Substitutions in a minibinder against a Gordonia polyketide cyclase

The surface that the binder covers on this polyketide cyclase from Gordonia is built around a helical stretch rich in alanine, isoleucine and leucine, with several arginines along it. Beside it lie a short piece of strand and loops bearing glycine, proline and other nonpolar residues. The binder is a 92-residue miniprotein that meets this surface with its own helices, strands and loops. All structures and outcomes described here are computed predictions, and none comes from an experiment.

The target sequence is: MPEASASVVIKLPADTVWEYCLVPEHVAALTPGVVGIASVSEGPTRVGTTWKGQMRALGRTVEWVGEFTRVDPAQGTEFTSTESPFGFTISATFDDARDGVRLTYRVHNDGVGGGAIGRIADALAIRAFQRSLAASARRLPRLVDEWAARR

The starting binder is: DDDDDEYIELPKDEVPDFLQAIVDKYLTPEEQENLFVFPDIKQKGKTQFVTLEFYLLNDEDNEVLVLEIEFEDDDDEGKVHLYIKRVYFRKR

The predicted pose of the binder on its target:
Amino acid sequence: MPEASASVVIKLPADTVWEYCLVPEHVAALTPGVVGIASVSEGPTRVGTTWKGQMRALGRTVEWVGEFTRVDPAQGTEFTSTESPFGFTISATFDDARDGVRLTYRVHNDGVGGGAIGRIADALAIRAFQRSLAASARRLPRLVDEWAARR
Amino acid sequence: DDDDDEYIELPKDEVPDFLQAIVDKYLTPEEQENLFVFPDIKQKGKTQFVTLEFYLLNDEDNEVLVLEIEFEDDDDEGKVHLYIKRVYFRKR
């Protein structure tokens, strides 16, 4: 079961939204605290495509590497960390909506450890992440619309 | 200066709501939409020392809210004892 999720309807064709969401720079702009995301693979996004990213926090630098484990054009993706201080998996699904596409992100993070108390700490952290994810989802339609109008 | 009623016994599944209520005293809902939370746990004997760092990620803030908590797992029916040691802001 996903530990955090957010959904939004975007009034554009699924292919257009798909194109937007697979640009690392666009994802970085939506992800709280991320300095940048870059593909270290060449060519179109496919299973095995690898992205790397950095989060900047004063006193901490967090780098991660992950790869796409599922890429179903205009239907969904799954991205799994391969090098990260905390393991994570992110899925995106694109479902038909009357006025466009419903985009849903689900995020699962590995826990900090430490048994039951570690799970309590993880629960508070994921609640905070849930709020950030929901806020990013709310901004997404405007960003996609603006990008689509300019391209 | 001490443990003068900060000590709490709670069912484990109620602790996240309890800690969230503490966070709510220090952070606005708007600030909570741009957080990164970094938990750390250290164990010494039967006590777990948990530090939760809440990084405010907007461009203007360099602040981190820090909760330092001591837990003892007195697991008779799924409860813990906790003590809020400190709550403070520091610069990022």

Each variant is built on the best design so far, called the reference, and is compared with it. Substitutions always refer to the binder, and the starting design is the first reference.

The first variant is D17Q. Asp17, in the binder's first helix, forms a salt bridge with the target's Arg127. The variant underperforms in silico by a wide margin and is discarded. The model cannot place it on the target with confidence, so there are no new contacts to interpret. Glutamine can form hydrogen bonds but has no negative charge, which suggests that the charge pairing helps to hold this helix in position.

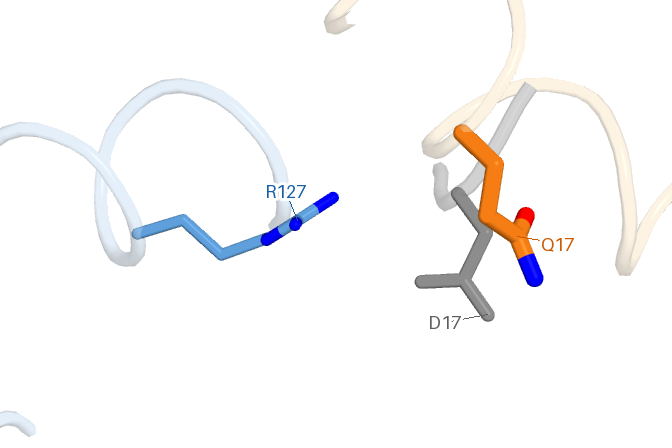
Close-up of D17Q beside the target's Arg127, with the old side chain in gray, the new one in orange and target residues in blue. Dashes in these pictures mark polar contacts in a single prediction; the discussion ignores those that don't recur across predictions.

L52F changes a residue in the binder's third strand, where leucine rests against Ala121 of the target helix. The substitution is predicted to boost binding, and the variant becomes the reference. Phe52 keeps the contact with Ala121 and also reaches the target's Leu124. Nearby, the binder's Val37 takes over from Leu35 in touching the target's Ala128, and the binder's Pro39 meets the target's Ala125. Alanines leave room above a helix surface, and the larger ring probably fills that room better than leucine does.

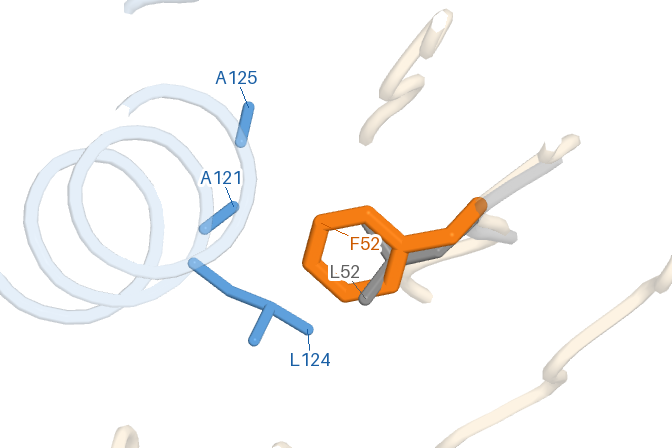
Close-up of L52F with the target's Ala121, Leu124 and Ala125.

D4V+R92Q alters loop residues at both ends of the binder. In the current reference, neither Asp4 nor Arg92 has a lasting contact with the target. The modelled interface improves, and both substitutions are carried forward. Val4 still makes no regular contact, while Gln92 only grazes the target's Arg56, Ala57 and Gly59. The binder's Phe36 also gains a contact with the target's Phe86. Removing a positive charge near Arg56 may relieve repulsion, but the contacts explain little, and neither substitution is tested alone, so neither can take the credit.

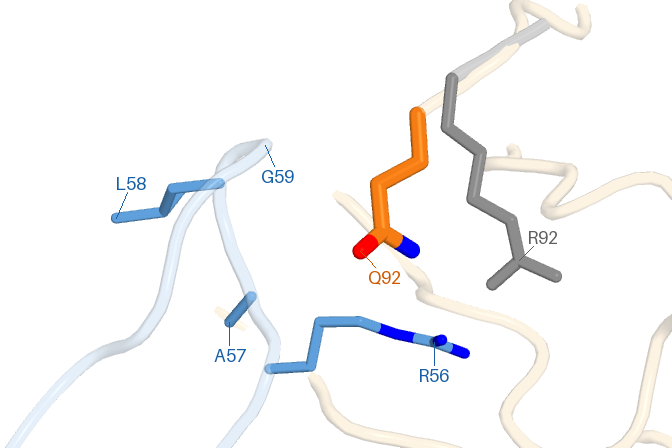
Close-up of R92Q with the target's Arg56, Ala57, Leu58 and Gly59.

Back in the binder's first helix, L19V shortens a side chain that lies against the target's Leu124. This change is computed to be unfavorable, so Leu19 stays. Val19 still touches Leu124, and the binder's Pro16 now does too, while its Gln20 loses that contact. Valine has less reach than leucine and, being branched close to the backbone, is less suited to a helix. Either property could loosen the fit.

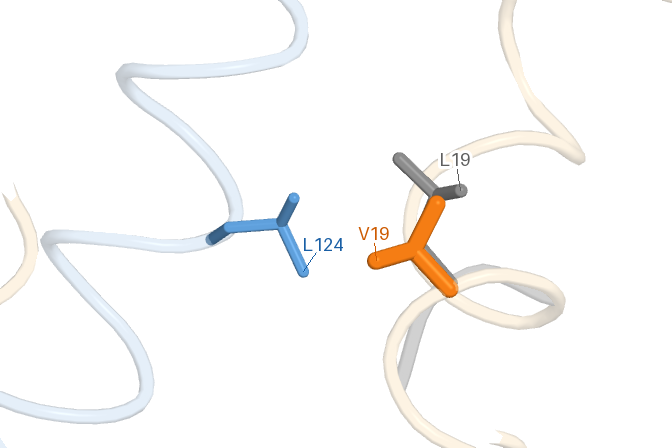
Close-up of L19V with the target's Leu124.

Y55R replaces a tyrosine in the binder's third strand. The tyrosine lies against the target's Ala57 and Leu58 and forms a hydrogen bond with the backbone of Leu58. Predicted binding diminishes, and the reference is unchanged. The new arginine sits against the target's Arg56, bringing like charges together. The binder's Glu53 picks up both a contact and a backbone hydrogen bond with Leu58, but this apparently does not make up for the repulsion and the missing ring.

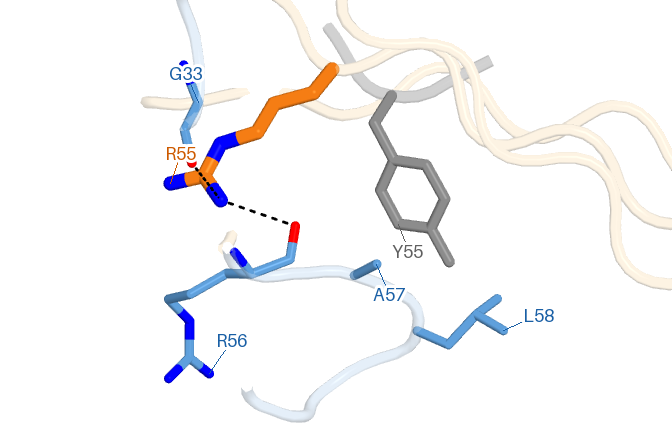
Close-up of Y55R with the target's Gly33, Arg56, Ala57 and Leu58.

V80A trims a residue in the binder's fifth strand that touches the target's Ile117. The variant performs about the same in silico and is not adopted. Ala80 no longer holds a contact with the target, but the binder's Val50 moves against Ile117, its Phe71 meets Ala116 and its Pro39 meets Ala121. Meanwhile, the binder's Lys12 and Gln20 lose contacts along the target helix. The gains and losses may roughly cancel, with neighboring side chains covering for the missing valine.

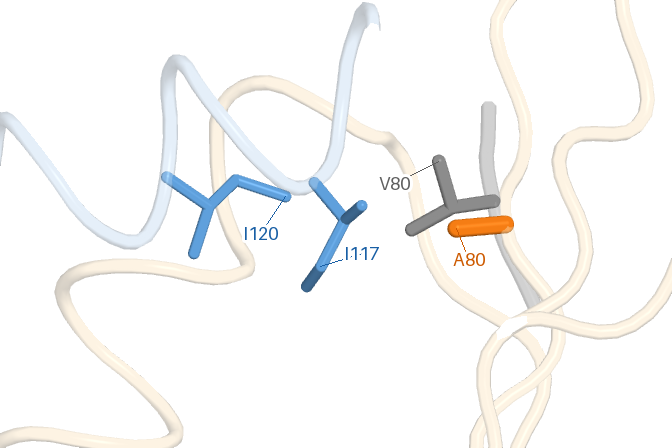
Close-up of V80A with the target's Ile117 and Ile120.

In the binder's second strand, I41N puts a polar side chain where isoleucine leans on Val112 of a target loop. Predicted binding is essentially unchanged, and Ile41 is retained. Asn41 still touches Val112 and adds a hydrogen bond to the backbone of the target's Gly113. Glycine-rich loops leave their backbone accessible, so a polar residue here can plausibly trade some hydrophobic burial for a hydrogen bond of similar value.

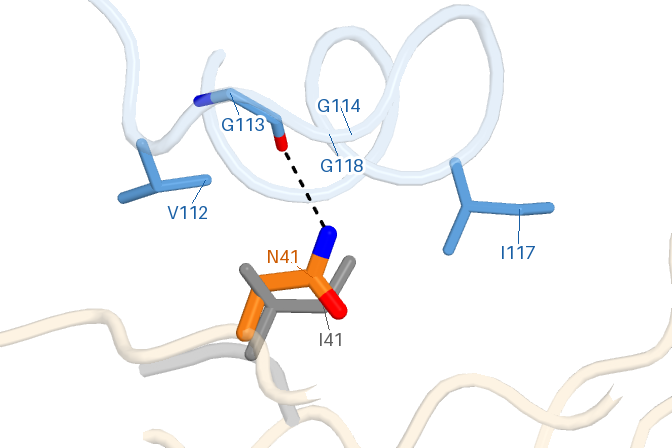
Close-up of I41N with the target's Val112, Gly113, Gly114, Ile117 and Gly118.

L57V shortens a binder loop residue that lies over the target's Pro32 and Gly33. The variant outperforms the reference in silico and takes its place. Val57 touches Pro32 but no longer Gly33, and the binder's Tyr55 stops leaning on the target's Leu58. These losses do not explain the result. A compact side chain may simply be easier to accommodate against this target loop, a reminder that more contact does not always mean a better design.

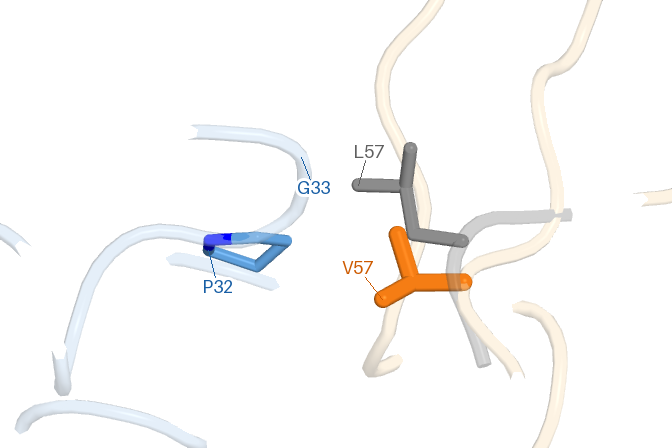
Close-up of L57V with the target's Pro32 and Gly33.

F36Q replaces an aromatic residue in the binder's second strand, where it covers the target's Gly33, Met55 and Ala57. The modelled interface deteriorates, and the substitution is set aside. Gln36 gives up those contacts and forms a hydrogen bond with the backbone of the target's Pro32. Elsewhere, the binder's Val57 reaches Gly33 and its Phe54 touches the target's Leu124. The hydrogen bond seems a poor exchange for a ring spread across a nonpolar patch.

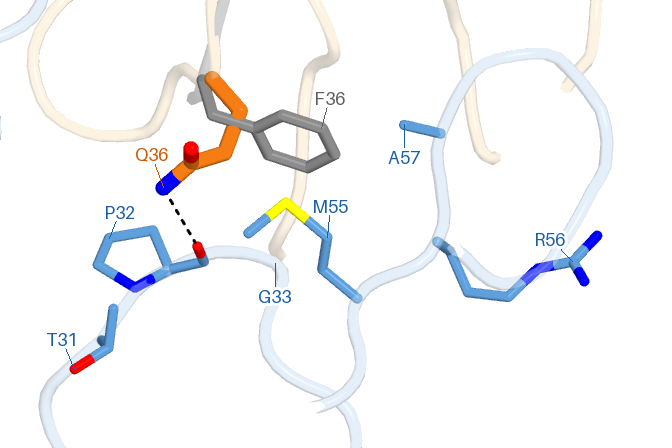
Close-up of F36Q with the target's Pro32, Gly33, Met55 and Ala57 among the residues drawn.

L35M+L67I combines changes in the binder's second and fourth strands. Leu35 makes a backbone hydrogen bond to the target's Ser132, and Leu67 just brushes the target's Leu124. Together they are predicted to diminish binding, and neither is kept. Met35 preserves the hydrogen bond and adds a contact with the target's Ala128, Ile67 has no persistent partner on the target, and the binder's Gln32 settles against the target's Arg131. The contacts offer no clear cause, and either substitution could be responsible.

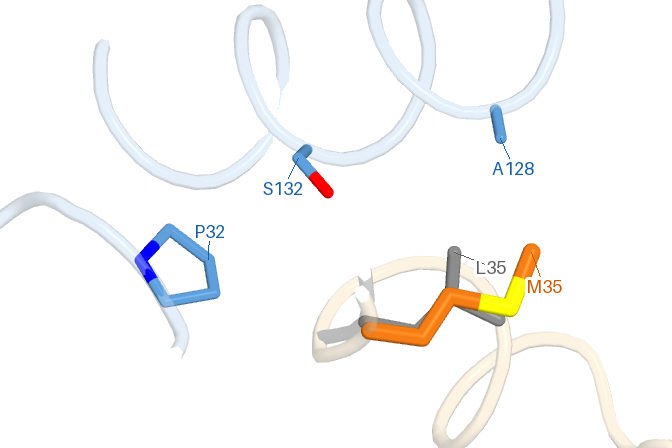
Close-up of L35M with the target's Pro32, Ala128 and Ser132.

L35M+F36Q changes adjacent binder residues: the leucine whose backbone bonds to the target's Ser132, and the phenylalanine over the target's Gly33, Met55 and Ala57. This pair underperforms in silico, leaving the reference in place. Met35 touches Ala128, but this time the bond to Ser132 is absent. Gln36 again bonds to the backbone of the target's Pro32, and the binder's Tyr55 regains its contact with the target's Leu58. Since F36Q is unfavorable alone, losing the ring could account for the outcome, and methionine evidently provides no rescue.

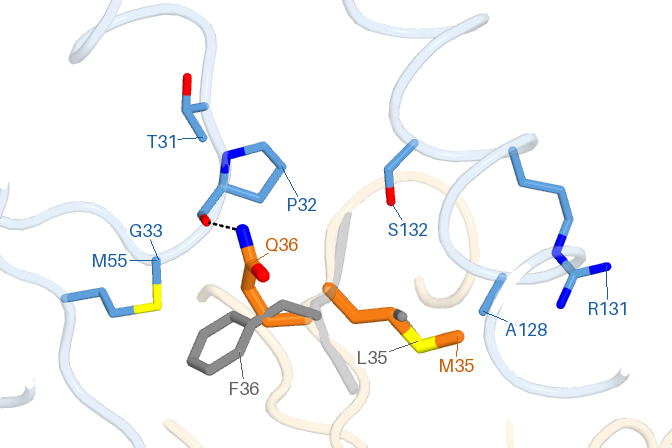
Close-up of L35M+F36Q with target residues including Pro32, Gly33, Met55, Ala128 and Ser132.

P16A+F36Q pairs the same replacement of Phe36 with a change in the binder's first helix, where Pro16 nestles against the target's Ile120 and Ala123. The combination is computed to be strongly unfavorable and is dropped. Both new side chains only skim the target. The binder's Lys12 loses Ile120, and its Gln20 loses both Leu124 and a hydrogen bond to Arg131, although its Gln32, Leu35 and Pro39 gain contacts. The decline is larger than with F36Q alone, which suggests that proline helps to seat the first helix, though P16A is not tested by itself.

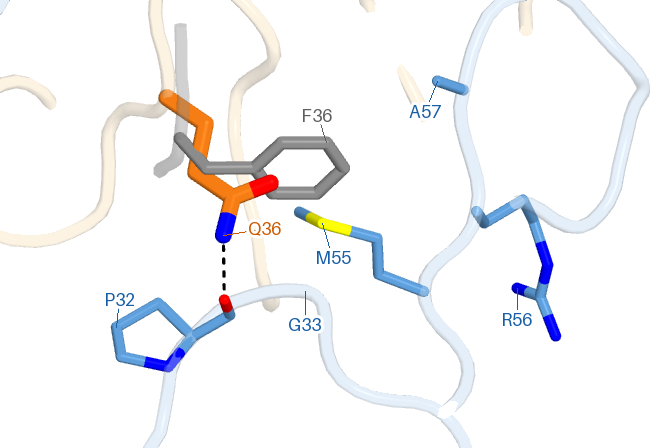
Close-up of F36Q in the P16A+F36Q variant, with the target's Pro32, Gly33, Met55, Arg56 and Ala57.

F38E introduces a negative charge in the binder's second strand, where Phe38 lies against the target's Met55, Ala57 and Phe86. The variant underperforms in silico, so the phenylalanine remains. Glu38 finds no stable contact, and the binder's Ile41 and Val80 both lose touch with the target's Ile117. A carboxylate is poorly matched to this nonpolar patch, and removing the ring appears to disturb packing farther away as well.

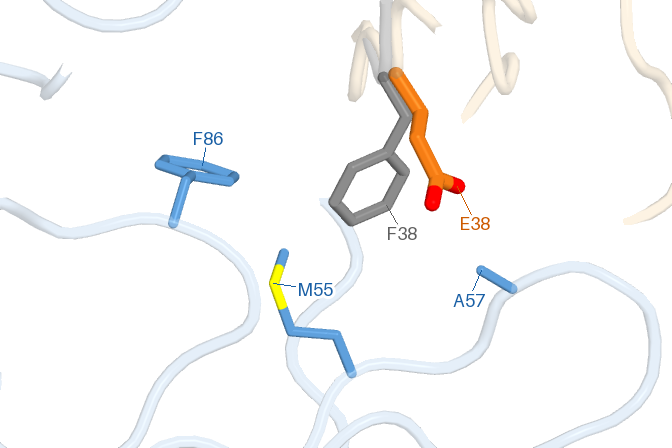
Close-up of F38E with the target's Met55, Ala57 and Phe86.

F71Y adds a hydroxyl group to a ring in the binder's fourth strand that rests on the target's Ile117. Predicted binding diminishes sharply, and the variant is rejected. Tyr71 touches Ala116 and Ile120 as well as Ile117, but forms no hydrogen bond with the target. As in the P16A+F36Q variant, the binder's Gln32, Leu35 and Pro39 gain contacts while its Lys12 and Gln20 lose some. The hydroxyl may be crowded among nonpolar groups without a partner, pushing the first helix out of its preferred position.

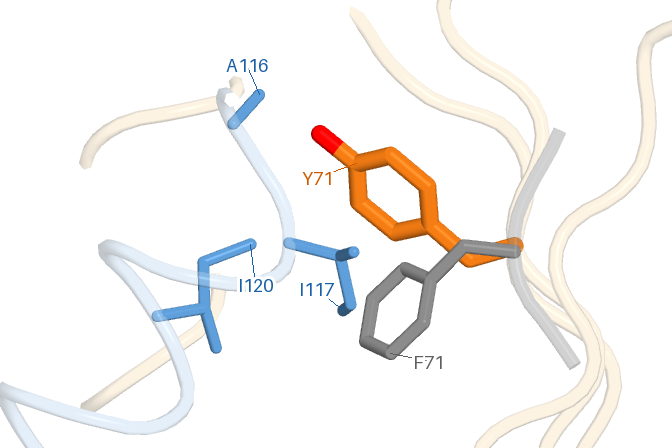
Close-up of F71Y with the target's Ala116, Ile117 and Ile120.

E60P falls in a binder loop, at a glutamate with no consistent target contact. The modelled interface deteriorates markedly, and Glu60 is kept. Pro60 is also out of contact, and the only changes seen are gains: the binder's Leu35 touches the target's Ala128, and its Val57 touches the target's Gly33. These do not account for the outcome. Proline restricts the backbone and lacks an amide hydrogen, so it may strain the loop.

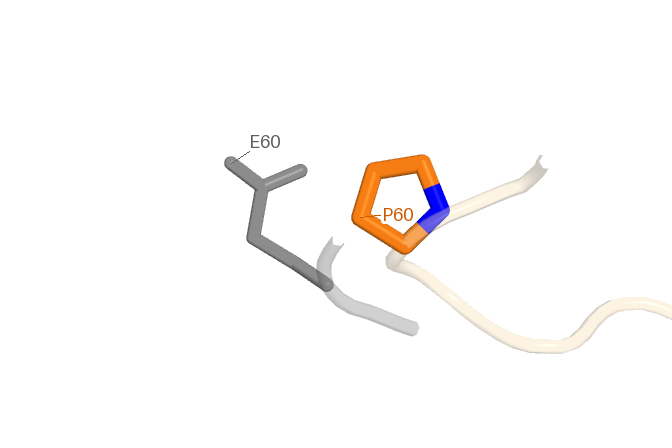
Close-up of E60P, with no target residue near enough to be drawn.

F38G removes the side chain with which the binder covers the target's Met55, Ala57 and Phe86. The change is predicted to diminish binding greatly and is not carried forward. Gly38 makes only a faint contact with the target's Leu58. The binder's Ile41 again loses Ile117, while its Phe54 gains Leu124. Both replacements of Phe38 give up the same patch, which points to the ring as important. Glycine may fare worse than glutamate because it also makes the strand more flexible.

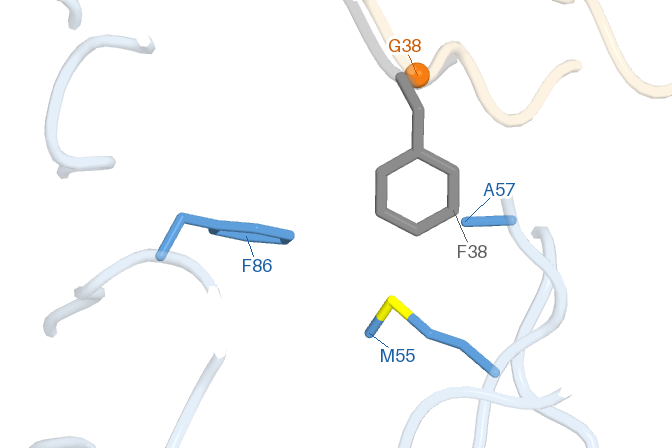
Close-up of F38G with the target's Met55, Ala57 and Phe86.

The best design overall carries D4V+L52F+L57V+R92Q. It far outperforms the starting binder in silico, and its interface is predicted with confidence.

Its sequence is: DDDVDEYIELPKDEVPDFLQAIVDKYLTPEEQENLFVFPDIKQKGKTQFVTFEFYLVNDEDNEVLVLEIEFEDDDDEGKVHLYIKRVYFRKQ

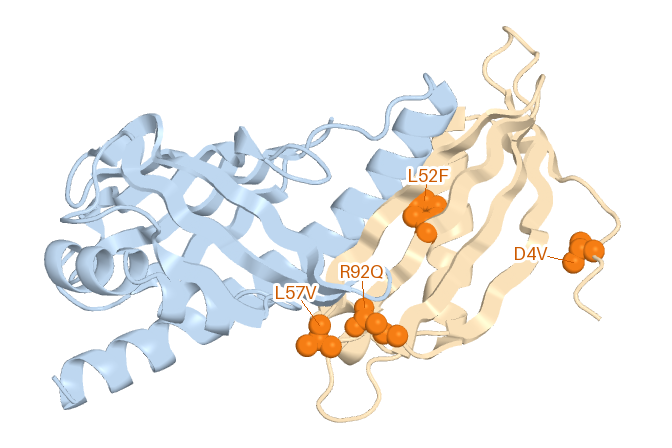
The whole final complex, with the target in pale blue, the binder in pale orange and the side chains that differ from the start as orange spheres.

Against this target, the predictions favor well-fitted nonpolar coverage supported by a few polar links. On the target helix, they favor phenylalanine at binder position 52 over Ala121 and Leu124, leucine at position 19 against Leu124, phenylalanine without a hydroxyl at position 71 against Ile117, and probably proline at position 16. The target's Met55 and Ala57 are best covered by the binder's Phe36 and Phe38, with the latter reaching Phe86 and the binder's Tyr55 alongside. A compact valine at binder position 57 suits the target's Pro32.

Among polar contacts, the predictions favor an acidic residue at binder position 17 facing the target's Arg127. The binder's Glu33 also pairs with the target's Arg138, and the backbones of Glu33 and Leu35 bond to the target's Ser132, although the value of these links is not isolated. Binder positions 41 and 80 tolerate asparagine and alanine, respectively, and Val4 and Gln92 are supported only as a pair. The changes to avoid, according to the predictions, are a positive charge at binder position 55 beside the target's Arg56, polar or very small replacements for the rings on the second strand, and proline at binder position 60.